Designing a minibinder against a MarR family regulator from Corynebacterium bovis

An arginine stands out on the helix that forms most of this site, with small alanines and a serine to one side of it and acidic residues to the other. The target is a MarR family winged helix-turn-helix transcriptional regulator from Corynebacterium bovis, and the binder is a helical protein of 75 residues. All structures and binding effects described here come from computation, and none has been measured.

Target sequence: MDHDVIQSATALRYVILALQRQGNRQLTSALRGLNLTPSQAEVLEVLAEFGPMKTGDVGTYLLCESGSPSRILDTLAAKGLSIRSHPVDDRRATIHSVTASGRAALHRLNEVEHDFISSFAHDLEEVVSGPNQLREIIRTLTQLVRDPTLRGALARRFPGLEG

Starting binder sequence: SEELKKRYEEEMQQFIEVMKRLGQDLAALEKVFEKADNYGEAIEAIRELIKTASPKEKSLYEGALEFVEELKKQQ

A model of the two together, with the target as the first chain:
Amino acid sequence: MDHDVIQSATALRYVILALQRQGNRQLTSALRGLNLTPSQAEVLEVLAEFGPMKTGDVGTYLLCESGSPSRILDTLAAKGLSIRSHPVDDRRATIHSVTASGRAALHRLNEVEHDFISSFAHDLEEVVSGPNQLREIIRTLTQLVRDPTLRGALARRFPGLEG
Amino acid sequence: SEELKKRYEEEMQQFIEVMKRLGQDLAALEKVFEKADNYGEAIEAIRELIKTASPKEKSLYEGALEFVEELKKQQ
């Protein structure tokens, strides 16, 4: 293994960590006015786009939350943003759905997150040479995600990243 | 009927409580819901609010509009 490659891999690992910390801090600050954490916002958005679904299915979409979605789903239900139901033909299954109030709250959440992403997109335009370079960066980084759970979540949320 | 009006009032109160817990300023919407007697009147009043809303107000009012429209569809 080339020493320059090892030093570059170390640097890349820490750059990724710095970007994740910066982004999480910025999103947490942007969501403060909504009394939502990034993990709560993620689960609500997953339910809105891909639900209704079972508790275990929610977990397969998550990139921000590393723990069990059950506690987050409890919190969303307590806030009136989601609701549990049980199918008539399988009362042991718990299905989670966004409430009408939750869909209304998503209008505010989507605006806050759009402002956050627009700021990041502006930063990207200042440092990349053009859309081809950005696509290649995303493609290359995506190929490094080999954990099956995370790769599955990426594929479900962003189909075509490697295409 | 009086049952529909009661359901309307209960649903609007629940929505207001949820959105207040999310830190939203509901003063204009509370006035709309107090004056309107049904979902249809509330919808028209919210559409008027949207016409002059700031961007942050607009996202709140659009969420409220979707909420009321969804409930009207269910009755």
């Amino acid at each position: 293994m080339d020493h320059d490659v090892i030093q570059s891999a170390t640097a890349l690992r820490y750059v990724i960590l710095a970007l994740q910390r910066q982004g999480n801090r910025q999103l947490t600050s942007a969501l403060r006015g909504l009394n939502l954490t990034p993990s709560q916002a993620e689960v609500l958005e997953v339910l809105a786009e891909f639900g209704p679904m079972k508790t275990g299915d929610v977990g397969t979409y998550l990139l921000c939350e590393s723990g069990s979605p059950s506690r987050i789903l409890d919190t969303l239900a307590a806030k009136g943003l989601s609701i549990r139901s049980h199918p008539v033909d399988d009362r042991r299954a718990t299905i989670h759905s966004v409430t009408a109030s939750g869909r209304a709250a998503l209008h505010r959440l989507n605006e806050v997150e759009h402002d956050f992403i627009s700021s990041f997109a502006h930063d990207l335009e200042e440092v990349v040479s053009g859309p081809n370079q950005l696509r290649e960066i995303i493609r290359t980084l995506t190929q490094l995600v080999r954990d099956p759970t995370l790769r599955g979540a990426l594929a479900r949320r962003f189909p075509g990243l490697e295409g | 009927s009086e049952e529909l009006k009661k359901r309307y009032e209960e649903e609007m109160q629940q929505f207001i409580e949820v959105m207040k817990r999310l830190g939203q300023d509901l003063a204009a919407l509370e006035k709309v819901f107090e004056k309107a007697d049904n979902y249809g009147e509330a919808i028209e009043a919210i559409r008027e609010l949207i016409k002059t809303a700031s961007p942050k107000e607009k996202s709140l009012y659009e969420g409220a509009l979707e909420f009321v429209e969804e409930l009207k569809k269910q009755q």

The arginine is target R108. Its helix also carries A100, S101, A104, A105, H107, E111 and D115, and nearby loops supply N35, L36 and L81. In the starting model, binder helix 1 lies against the loops and the small residues, while helix 4 runs along the target helix from A100 to E111. Every edit below is to the binder.

The first variant carries F15L, replacing a helix 1 phenylalanine that rests on target A104. The result is a large predicted loss, and the binder can no longer be placed reliably on the target. An alanine leaves room above the helix surface, and leucine is probably too small to fill it as the ring does.

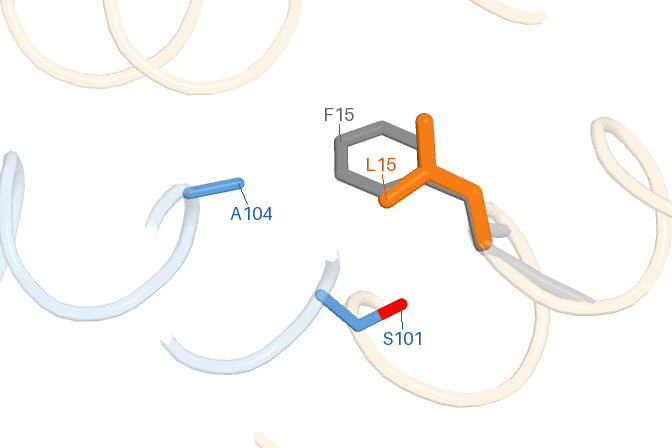
F15L near target S101 and A104, laid onto the earlier design's pose, with the old side chain gray, the new one orange and target residues blue. Dashes in these pictures mark polar contacts in a single prediction; the text follows the consensus of the predictions, so the two can differ.

The second variant combines F15Y, over target A104, with P55I, K56P and E62Q in helix 4. P55 only grazes target E111, K56 is at the edge of R108 and E111, and E62 brushes H107. Computed binding goes down sharply, and no dependable pose emerges. Tyrosine may bury a hydroxyl without a partner, and the new proline may distort helix 4, but the effects cannot be separated.

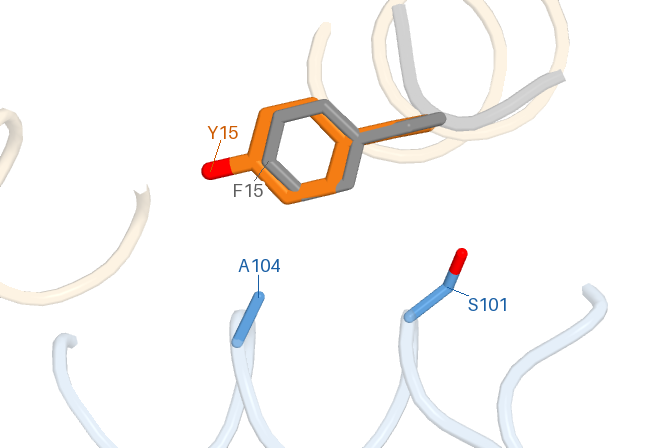
F15Y beside target S101 and A104.

F15H, A64L, E66W and F67L come next. F15 covers target A104, which A64 touches lightly; E66 hydrogen-bonds to H107, and F67 lies on A100 and S101. This is a much poorer predicted binder, with no trustworthy placement. Both phenylalanines over the small target residues are replaced and a hydrogen-bonding carboxylate is removed, so there are several plausible causes.

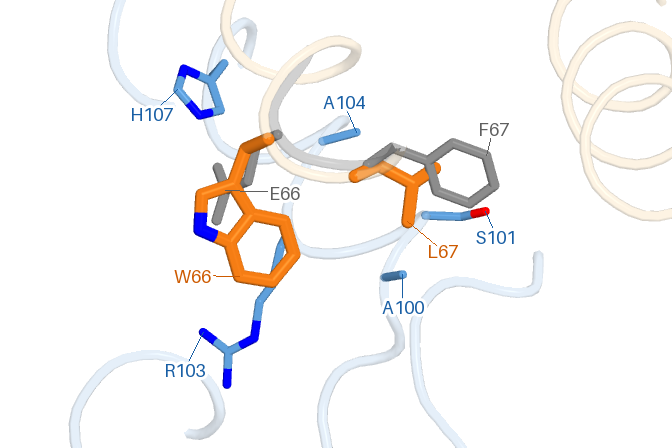
F67L and E66W, laid onto the earlier design's pose, near target A100, S101, R103, A104 and H107.

L60F changes a helix 4 leucine that makes slight contact with target R108. The modelled interaction gets far weaker, and the pose becomes uncertain. An aromatic ring can stack against arginine, but here it may be too bulky for the space available.

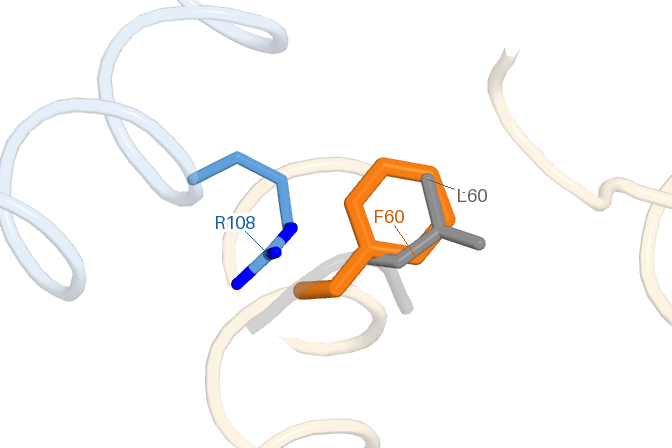
L60F next to target R108, laid onto the earlier design's pose.

Another variant pairs L22F with E62Q. L22, in helix 1, nestles against target L36 and L81, while E62 is marginally in touch with H107. The pair is predicted to impair binding, and the model settles on no convincing complex. Phenylalanine may fit poorly against the target leucines, though the lost charge at 62 could also contribute.

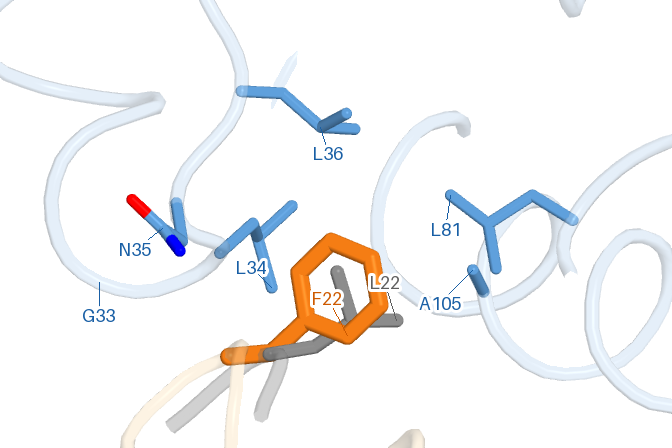
L22F among target G33, L34, N35, L36, L81 and A105.

L22A shortens that same leucine, the one against target L36 and L81, with no other edit. Computed binding drops steeply, again without a reliable pose. Alanine presumably cannot reach the hydrophobic patch. Together with the previous variant, this suggests a spot suited to a medium-sized aliphatic side chain.

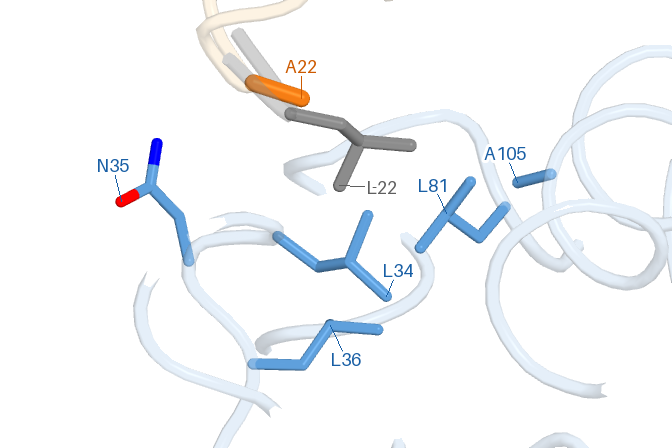
L22A, laid onto the earlier design's pose, with target L34, N35, L36, L81 and A105.

P55K replaces the proline near the start of helix 4, which just reaches target E111. It gives a predicted gain and becomes the best design so far. The lysine forms a salt bridge with target D115. A long, positive side chain probably helps by reaching an acidic stretch that proline cannot use.

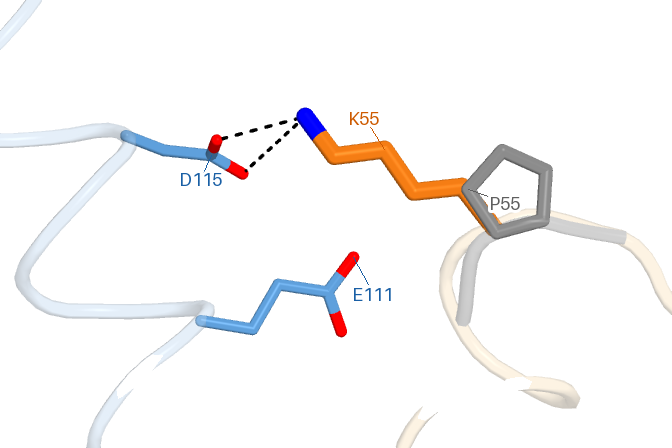
P55K facing target E111 and D115.

On that background come R21N, K55R, L60D and Q74R. R21 makes a backbone hydrogen bond with target N35, K55 pairs with D115, L60 now lies against R108, and Q74 has no lasting target contact. The modelled interaction gets stronger, and all four edits carry forward in the best design so far.

N21 keeps the backbone bond, R55 leans on target E111 and forms a salt bridge with it, and D60 forms one with R108. R74 stays clear of the target. Elsewhere, binder M19 gains contact with S101, while Q24 and S59 lose their hydrogen bonds to R108 and S59 no longer rests on it. Matching the charges of R108 and E111 is a likely source of the gain, but no edit is isolated.

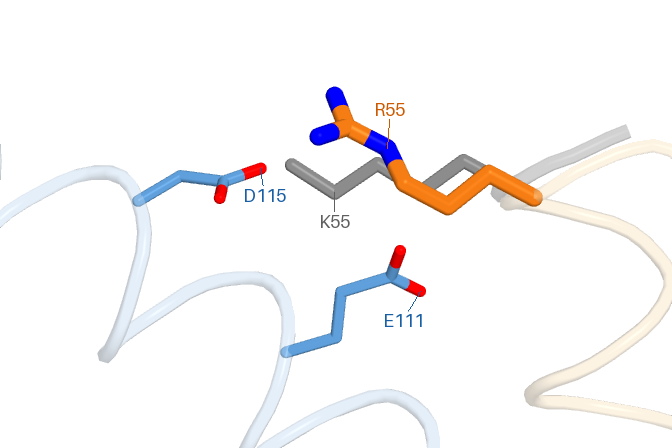
K55R alongside target E111 and D115.

The next variant has F15M, G23D, E62K and F67R. F15 sits on target S101 and A104, and F67 on A100 and S101. G23, in the loop after helix 1, skims target G33, as E62 does H107. A large predicted loss follows, with no credible docked arrangement. Swapping both rings for flexible chains, one of them charged, probably spoils the cover over the small residues, and losing the glycine may strain the loop.

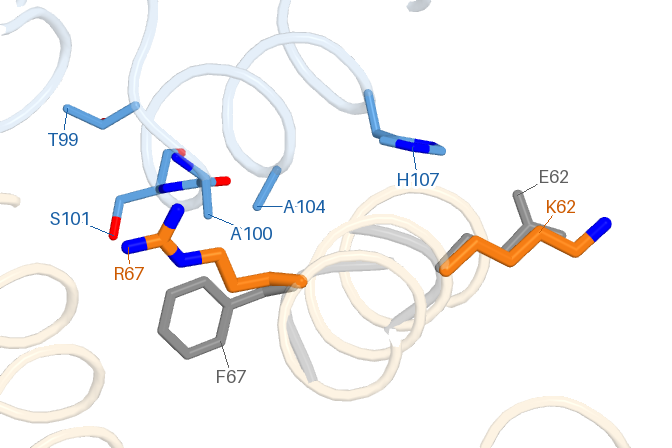
F67R and E62K, laid onto the earlier design's pose, near target T99, A100, S101, A104 and H107.

V18Y and E66N alter a helix 1 valine that rests on target S101 and the glutamate that hydrogen-bonds to H107. Together they are predicted to impair binding severely, and the binder's position is left in doubt. Tyrosine may crowd the space valine fits, or the shorter, neutral asparagine may fail to hold the histidine.

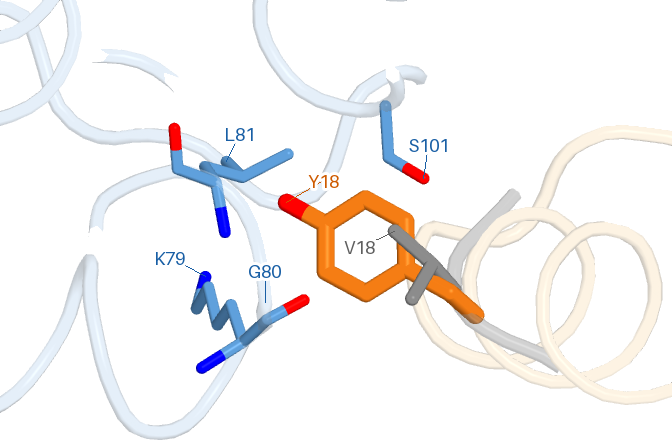
V18Y, laid onto the earlier design's pose, near target K79, G80, L81 and S101.

S59A and L71M are both in helix 4. At this stage S59 hydrogen-bonds to target E111 and to the backbone of H107, and L71 is at the fringe of A100. Computed binding goes up, making this the best design so far, with both edits kept. A59 has only glancing contact with H107, R108 and E111, and M71 touches A100 as lightly as leucine does. The contacts do not explain the gain. Alanine may stabilize the helix, and the serine's hydrogen bonds appear dispensable.

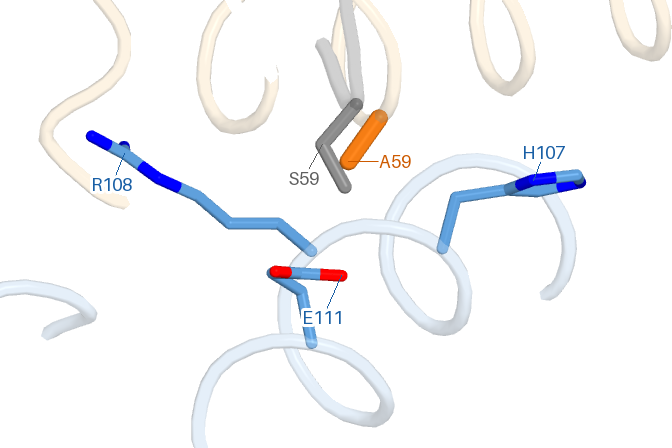
S59A near target H107, R108 and E111.

E62L replaces a glutamate that, in the best design so far, lies against target H107. The variant is a poorer predicted binder. Leucine lies against the histidine too, so contact alone seems insufficient. The carboxylate may offer a favorable polar interaction or suit this partly exposed position better.

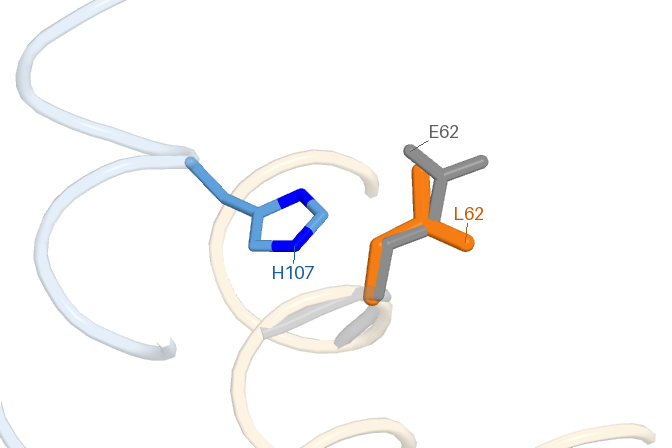
E62L against target H107.

N21S, D60Q, E62F and M71L are then made together. N21 has the backbone bond with target N35, D60 the salt bridge with R108, E62 its contact with H107, and M71 a light touch on A100. The modelled interaction gets much weaker. S21 preserves the backbone bond, but Q60 merely rests against R108, F62 hardly meets H107, and L71 has no persistent contact. Binder R55 also stops packing against E111. Removing the acids beside R108 and H107 is a reasonable explanation, although the share of each edit is unknown.

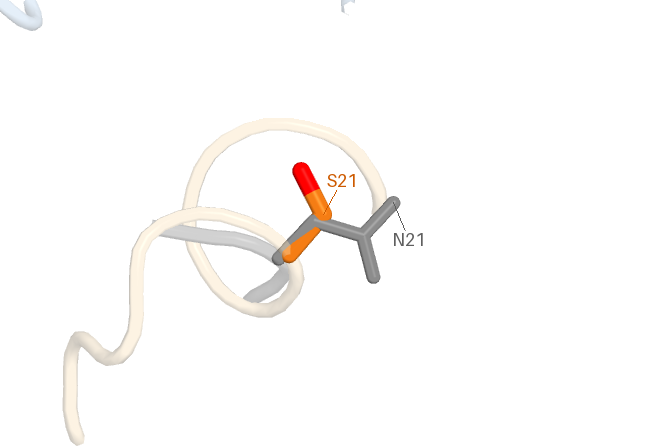
N21S, with no target residue close enough to be drawn.

E30K and R55K change a helix 2 glutamate with no steady hold on the target and the arginine that now bridges both target E111 and D115. Computed binding goes down. K30 remains away from the interface, and K55 still lies on E111 but forms a salt bridge only with D115. Arginine's broad guanidinium group may be better at engaging both acids, though an indirect effect of E30K is possible.

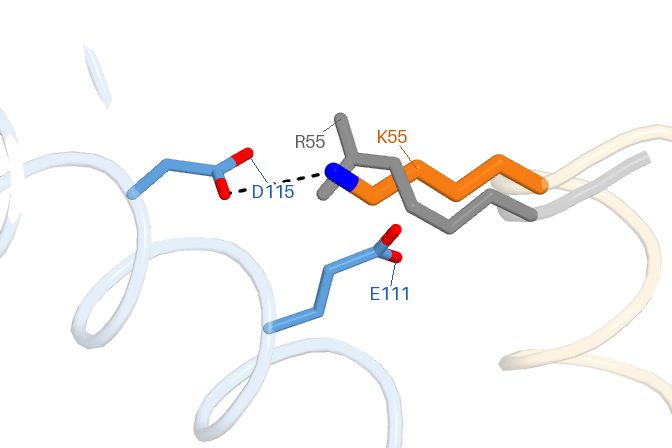
R55K with target E111 and D115.

E17K reverses the charge of a helix 1 residue that makes no regular contact with the target. The outcome is a predicted loss. K17 makes no such contact either, but binder E70 gains a salt bridge with target R103, and binder R74 comes close to that same positive residue. This repulsion, or a shift in the binder's overall charge, may matter, but the contacts give no clear answer.

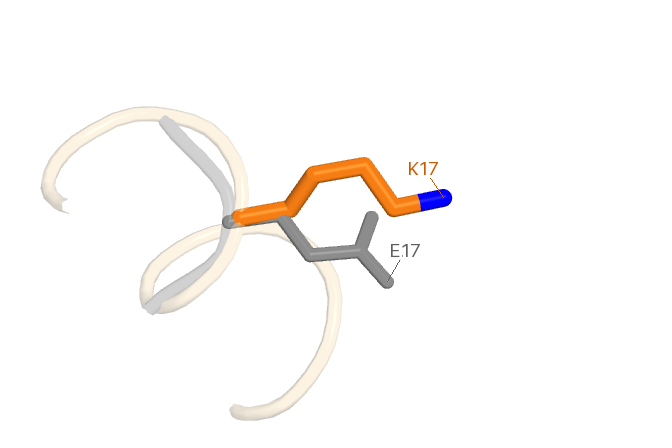
E17K, with no target residue near enough to appear.

K56E, A59H, G63I and A64Y all fall in helix 4. K56 lies against target R108 despite their like charges. A59 lightly touches H107, R108 and E111, G63 does the same with A104 and H107, and A64 with A104. This variant is a far poorer predicted binder.

E56 loses touch with the target. H59 hydrogen-bonds to E111 and rests on it, I63 presses on A104, H107 and R108, and Y64 grazes R108. Binder L22 gains contact with A105 and Q24 a hydrogen bond to R108, but M19 leaves S101, and R55 loses its packing and salt bridge with E111. Larger side chains where the helices approach closely probably shift the binder, at a cost the new contacts do not repay.

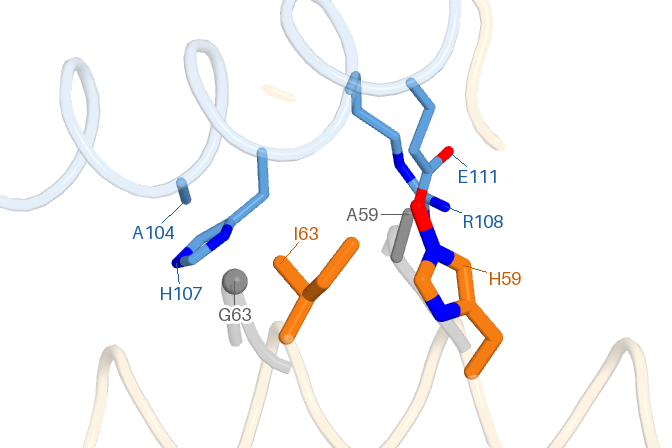
G63I and A59H facing target A104, H107, R108 and E111.

The best design overall is the one reached with S59A and L71M. It differs from the start by R21N, P55R, S59A, L60D, L71M and Q74R, and is a far better predicted binder, with a confidently modelled interface.

Final binder sequence: SEELKKRYEEEMQQFIEVMKNLGQDLAALEKVFEKADNYGEAIEAIRELIKTASRKEKADYEGALEFVEEMKKRQ

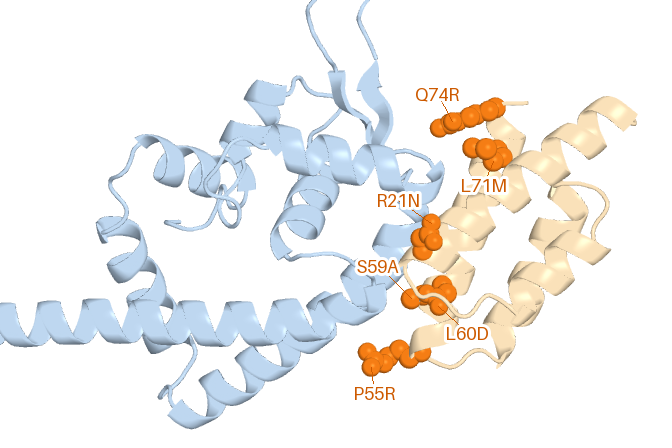
The whole final complex, with the target pale blue, the binder pale orange and the side chains that differ from the start as orange spheres.

For this target, the predictions favor hydrophobic cover over the small residues and loop leucines, with complementary charges farther along the helix. Binder F15 over target S101 and A104, and L22 against L36 and L81, have the clearest support, since shrinking either alone brings a large predicted loss. V18, M19 and F67 complete that surface, though their individual importance is untested. The bond from position 21 to target N35 involves backbone and persists with arginine, asparagine or serine.

On the polar side, the predictions favor a positive residue at binder position 55, probably arginine, for target E111 and D115, and glutamate at 62 beside H107. Aspartate at 60 for R108 and glutamate at 66 for H107 also look worth keeping, on evidence from combined edits. They favor small side chains at 59, 63 and 64, again from combined edits, and argue against phenylalanine at 60, lysine at 17, and adding bulk between the helices simply to make more contacts.